The binder covered a surface of a MazF family transcriptional regulator from Bacillales made of loops, short helical stretches and part of a strand. Arginines and lysines lay there among aromatic and aliphatic side chains.

The target sequence was: MTDKKQYVDSEIENLKSRLERELKKTDSTYQWKVKKIIDSIVEKCELDEKSKKHAGEKKSHHRKFHPVRPVRGEIYNVLLSPDNVGTELNNNHLCVIISNPKKNIYSEKVNVVPIEGDGRRIDPMNNIQLTNEDLEFGTITKDPSRIIGGDIMTIDKARIDRKVAKLSPEKLEEVMAMVTSQLGI

The starting binder, a 68-residue miniprotein, was: LEFLKLKDPAIAEKFKERLEQLRENGGTQDELLRLMDGEDEDPDVGIDVDPDDFSNDQIEQMLRYVLR

Co-folded model of the target and the binder:
């Protein structure tokens, strides 16, 4: 048996011990968050491989544009990691694409704002109500929902999952006005 | 198409003609993006443009114009 195999096995056991210690750190509800972070490790590896595939496709075809090219106002399921901190979003969410066309076409990343399912309680300074009537096409399951215009995020395009819907031009204008306001512009 | 402002009137006219052909023939996003990269189906006639020649507003209008 080679020393390299023993070294790899000992590192795996060390990682297991560190994770076990973290899981046992509390005897309360906080353990669910730690468990979700651990469960997400495989998902992050898969997303990282997907991001590498996108870069490889762009290079191998000698193309300037990215293989994933969402359009502003489209709504996607976005794969967010539970390893975020505090009040950061840490679950999969529907998100609205808000970045400009050049970023959407050429960049590895896009800007989004999240959608939350409880749209009956709107803070008009930070939220916009979203119903299925606001969609050019597609449907959302939770009607009404709310668009959180202040939670502007940058995500790698590998996190973009299936397209769910697209905002009407009028609703998109409303969202962009909220985003602009949040940035003080 | 009057929203398109390009450096050379001859280049502008050729690009607008190709853009109209895409719309009439049901063009795809990929075809539009290759046109914006200066590619032409006829390699001897290439168009001297690239993505930096267009503003974000122009690109968004072209997407809506071609793809509807």

At the outset, Q29, D30 and L33 in the binder's second helix gathered around target R69, with L33 also reaching target F65 and I105. A binder loop carried P51 and F54 to the interface, and N56, I59 and E60 in the third helix faced target N100, P101, K102 and R72. Every structure and outcome here was an in silico prediction, with binding judged by a model's interface score and never measured. Each step made swaps in the parent sequence, meaning the best binder up to that point.

The first step combined P51I and L63F, and the result was far superior by the score. In the loop, proline had rested against target K64 and Y106, whereas isoleucine lay against the ring of target F65. In the third helix, leucine had made no lasting contact, but phenylalanine reached target V71. The binder also settled differently: its D52 gained hydrogen bonds to target K102 and Y106, its N56 gained one to target N100, and its R34 left target F65 and the like-charged R63. Better nonpolar pairing and less repulsion plausibly helped, though neither swap could be credited alone. Both entered the parent sequence.

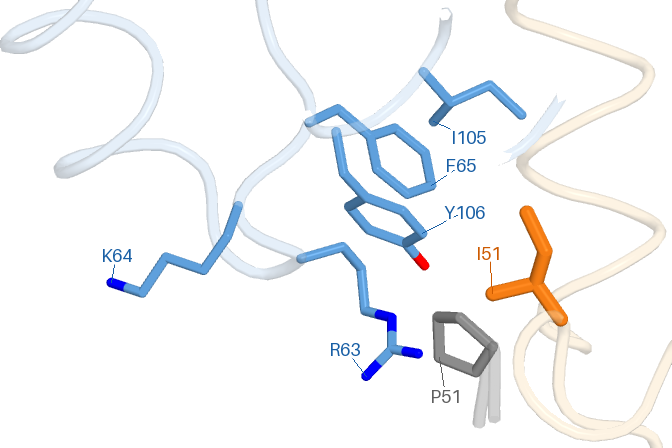
P51I is shown near target R63, K64, F65, I105 and Y106, with the old side chain gray, the new one orange and target residues blue. Throughout, dashed lines are the polar contacts of just the one model drawn; only those that persist from model to model count as bonds in the text.

Q29E with N56D proved far inferior by the score. Binder Q29 had hydrogen-bonded to the side chain and backbone of target R69, while N56 had bonded to target N100 and the backbone of K102. Each swap turned an amide, which can donate hydrogen bonds, into a carboxylate, which can only accept them. The model could not place the variant reliably, so no new contacts could be read, and it was dropped.

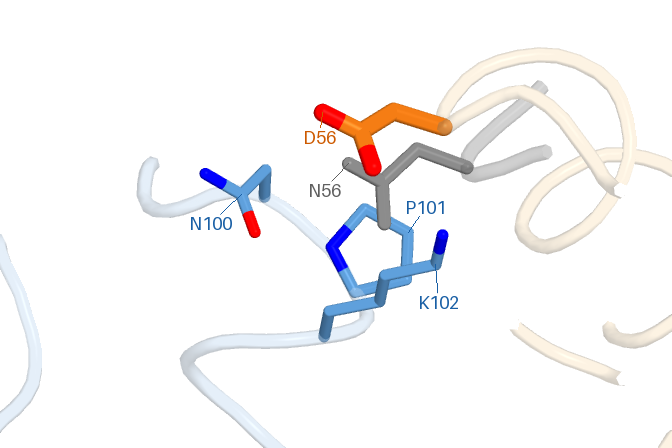
N56D is shown with target N100, P101 and K102.

The next step, F54W plus R68M, came out far inferior by the score and was discarded. Tryptophan kept the loop's backbone hydrogen bond to target K102. At the binder's tip, R68 had only grazed target E136, and methionine found no regular partner. Elsewhere, binder Q29 lost its bond to the backbone of target R69, and D52 its bond to target Y106. The larger ring may have disturbed the loop, but the local contacts did not explain the size of the drop.

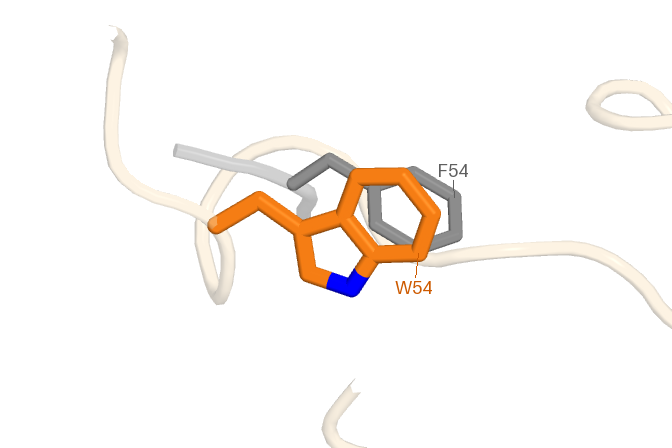
F54W is shown with the old binder laid onto the new pose and no target residue near enough to draw.

Pairing I51V with D52R gave an inferior design by the score. Valine still met target F65 and added Y106. Binder D52 had formed a salt bridge with target R63 and a hydrogen bond to Y106; arginine instead bonded to the R63 backbone and leaned on Y106. Reversing the charge beside a target arginine was the likelier cost, and the parent sequence stood.

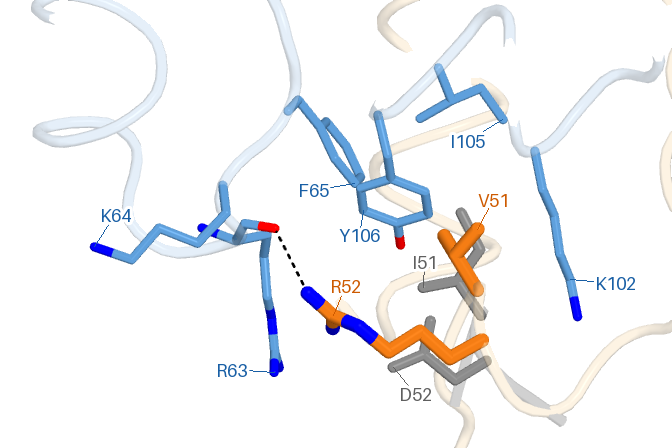
D52R and I51V are shown among target R63, K64, F65, K102, I105 and Y106.

With I51L and E60Q, the design was superior by the score. Leucine lay against target F65 as isoleucine had. In the third helix, glutamate's salt bridge with target R72 gave way to a hydrogen bond from glutamine to that residue's backbone. An exposed salt bridge competes with water, so a well-placed neutral donor may have been worth more. Both swaps were carried forward.

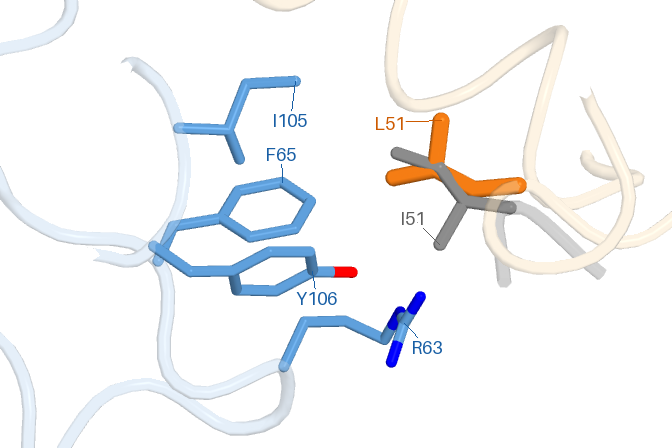
I51L is shown beside target R63, F65, I105 and Y106.

P43G and R64Q together were superior by the score. Loop position 43 had no persistent target contact as proline or glycine. In the third helix, binder R64 had rested on target P169, while glutamine only brushed target K166, P169 and L172. The contacts offered no clear explanation, although a freer loop or less positive charge near a lysine might have helped. This became the parent sequence.

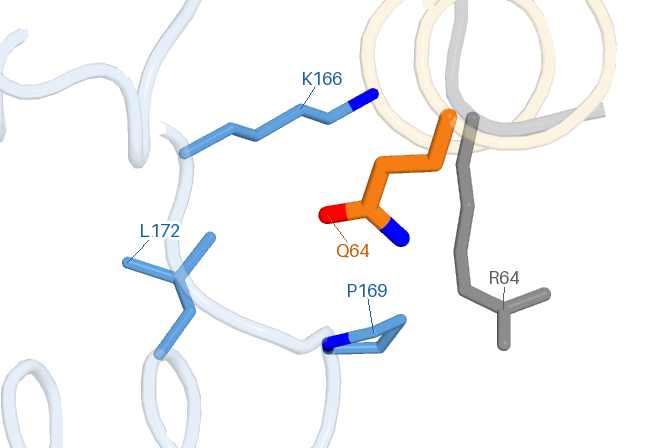
R64Q is shown with target K166, P169 and L172.

By the score, Q29E with L51Q was far inferior. The parent sequence had used Q29 to hold target R69 and L51 to cover target F65, and the variant yielded no dependable placement. Glutamine was a polar substitute beside an aromatic ring. Q29E had now appeared in two such collapses, which cast suspicion on it without isolating it. Neither swap was kept.

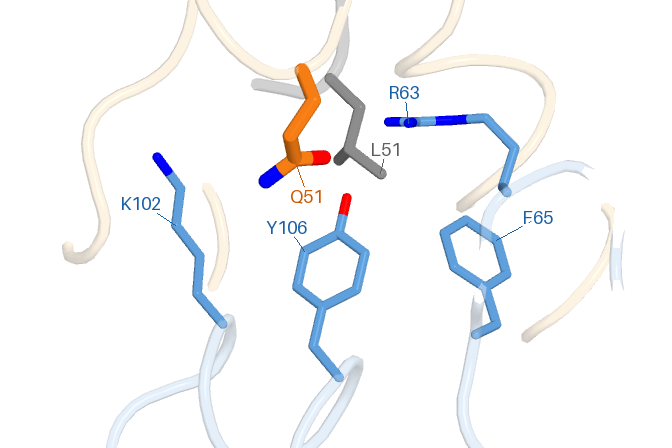
L51Q is shown near target R63, F65, K102 and Y106, with the variant laid onto the earlier design's pose.

D52P and D57N made a design far inferior by the score. Proline lost all of aspartate's links to target R63, K102 and Y106, as suited a residue with neither a charge nor a backbone NH. In the third helix, asparagine gave up only a faint contact with target R72. The binder moved, its D37 losing a salt bridge to target R63 and its R34 again approaching that positive charge. The proline seemed the more damaging change, and the pair was rejected.

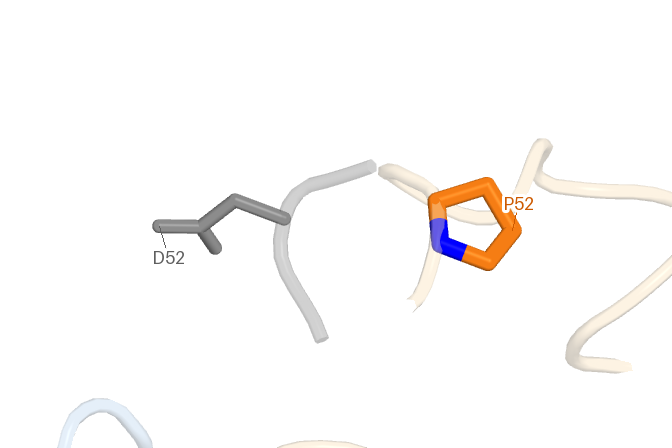
D52P is shown with the old binder laid onto the new pose and no target residue within drawing range.

The step carrying I59V and Q60M ranked far inferior by the score. Binder I59 had spanned target P101 and K102, but the shorter valine reached only P101. Methionine lay along target R72 and P101 without replacing glutamine's hydrogen bond to the R72 backbone. Either loss could have mattered, and the parent sequence was retained.

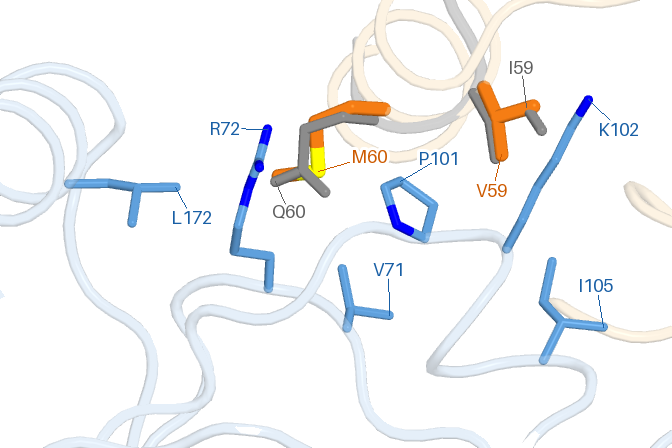
Q60M and I59V are shown with target V71, R72, P101, K102, I105 and L172.

L51I with N56D was essentially level by the score. Isoleucine preserved the contact with target F65. Aspartate lost the hydrogen bond to target N100 but stayed nestled against N100, P101 and K102, still bonded to the K102 backbone. Binder D50 gained a salt bridge with target R63, perhaps compensating. The swaps were not adopted, but aspartate's tolerance here pointed further toward Q29E as the earlier problem.

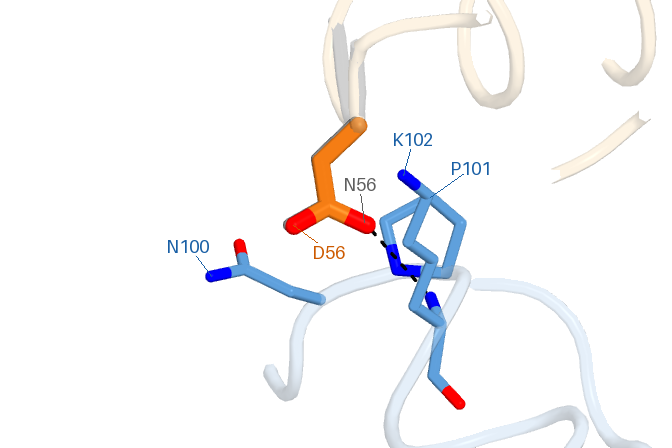
N56D is shown against target N100, P101 and K102.

Swapping in L33N and D52Q left the design far inferior by the score. Binder L33 had bridged target F65 and R69, whereas asparagine touched only R69. Glutamine at 52 stayed with target K102 and Y106 but lost the salt bridge to R63. As the binder repositioned, its M36 reached target F65, while Q29 lost a hydrogen bond and D30 a salt bridge to target R69. Two anchors appeared to have loosened at once, and the variant was set aside.

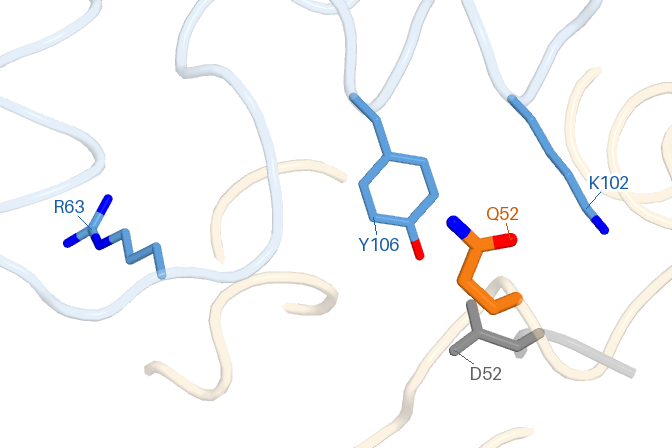
D52Q is shown with target R63, K102 and Y106.

F63L and Q64R, which restored two starting residues, were inferior by the score. Leucine still touched target V71, though it offered less surface than phenylalanine. Arginine returned to target P169 and even formed a salt bridge with target E136. That bridge was evidently not enough to favor the pair, so binder F63 and Q64 stayed.

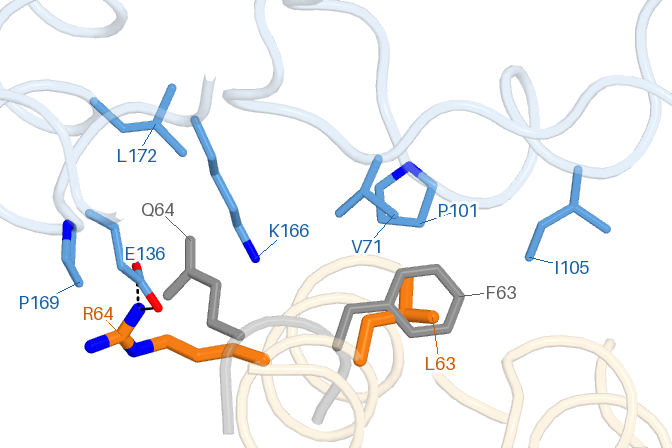
F63L and Q64R are shown with target V71, P101, I105, E136, K166, P169 and L172.

For N56S with L67W, the outcome was far inferior by the score. Serine kept a hydrogen bond to target N100 and contact with P101 but lost K102, which asparagine and aspartate had both held. Near the binder's end, L67 had made a backbone hydrogen bond to target K166, which tryptophan merely skimmed. Serine may have been too short, or tryptophan too bulky, and neither was retained.

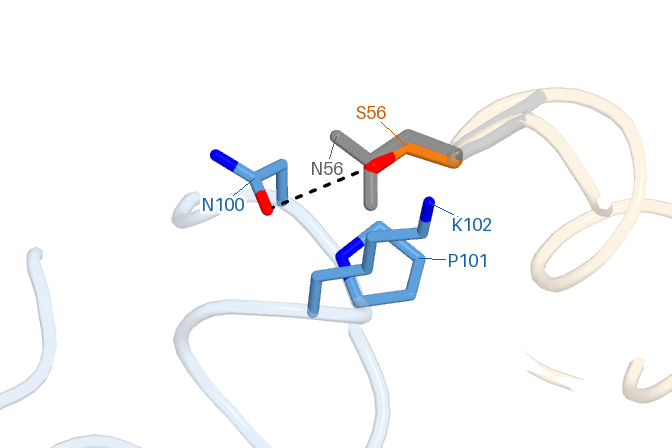
N56S is shown beside target N100, P101 and K102.

Combining L51I and Q60E proved inferior by the score and left the parent sequence unchanged. Isoleucine again met target F65. Glutamate lay against target R72 and P101, with neither glutamine's backbone-directed bond nor its own former salt bridge. Since L51I had also featured in a level result, position 60 was the more probable cause.

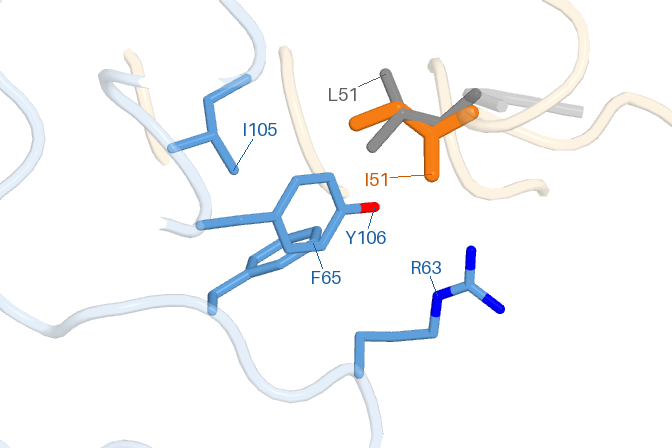
L51I is shown near target R63, F65, I105 and Y106.

L51E plus N56S fell far inferior by the score and was abandoned. The swaps put a charge where leucine had covered target F65 and shortened the side chain that had fitted against target N100, P101 and K102. The model found no trustworthy arrangement, so damage at those two sites remained an inference.

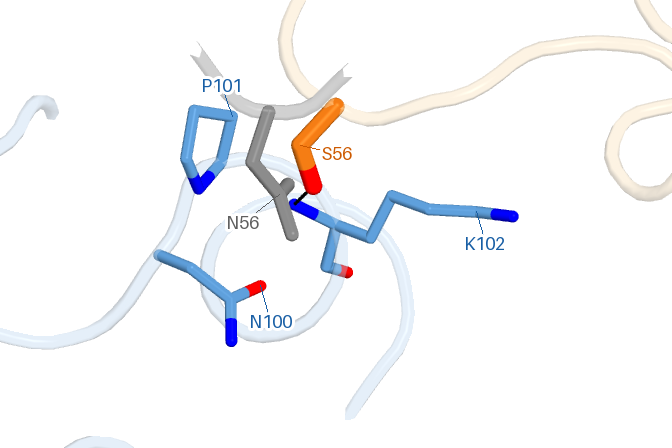
N56S is shown with target N100, P101 and K102.

A design bearing E39Y and I59G was far inferior by the score and was not kept. In the binder loop, E39 had hydrogen-bonded to target H62, and I59 had covered target P101 and K102. The variant's position was too uncertain to give contacts. Glycine removed a whole nonpolar side chain and tends to weaken helices, but the tyrosine could also have contributed.

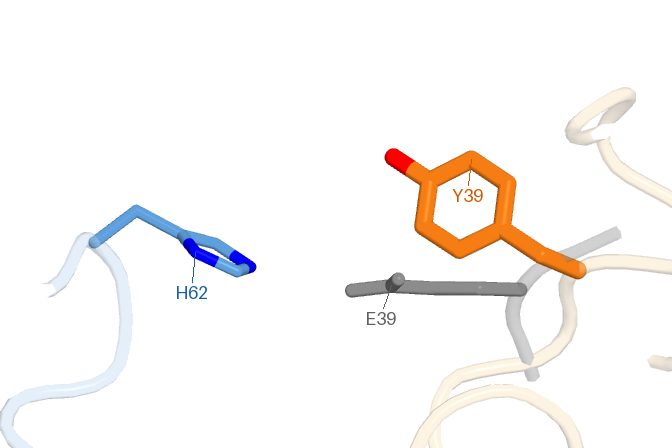
E39Y is shown near target H62, with the variant laid onto the earlier design's pose.

The best design came from the sixth step and carried P43G, P51L, E60Q, L63F and R64Q. It was far superior to the start by the score, and its interface was predicted with confidence.

Its sequence was: LEFLKLKDPAIAEKFKERLEQLRENGGTQDELLRLMDGEDEDGDVGIDVDLDDFSNDQIQQMFQYVLR

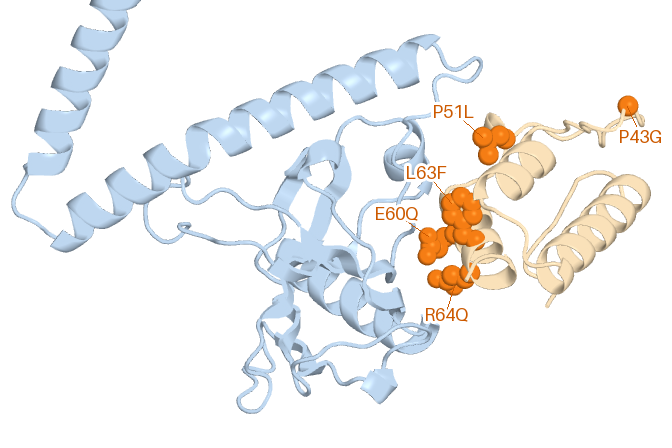
The whole final complex is shown with the target pale blue, the binder pale orange and the side chains that differ from the start as orange spheres.

Because swaps came in pairs, the preferences at individual positions were inferred. The predictions favored nonpolar cover at three sites: binder L33 and a leucine or isoleucine at 51 against target F65, I59 across target P101 and K102, and F63 against target V71. They favored acids at binder 30 for target R69 and at 37 and 52 for target R63, with E39 bonded to target H62. Neutral glutamines were preferred at binder 29 and 60, where they could bond to the backbones of target R69 and R72. Position 56 suited asparagine or aspartate, and the binder backbone at 52, 54 and 67 held target K102 and K166.

The predictions disfavored designs with polar residues at binder 33 or 51, shorter side chains at 56 or 59, tryptophan at 54 or 67, or any tested replacement of D52. They also argued against placing an acid opposite every arginine, since this basic surface appeared to want a hydrogen-bond donor wherever its backbone was the partner.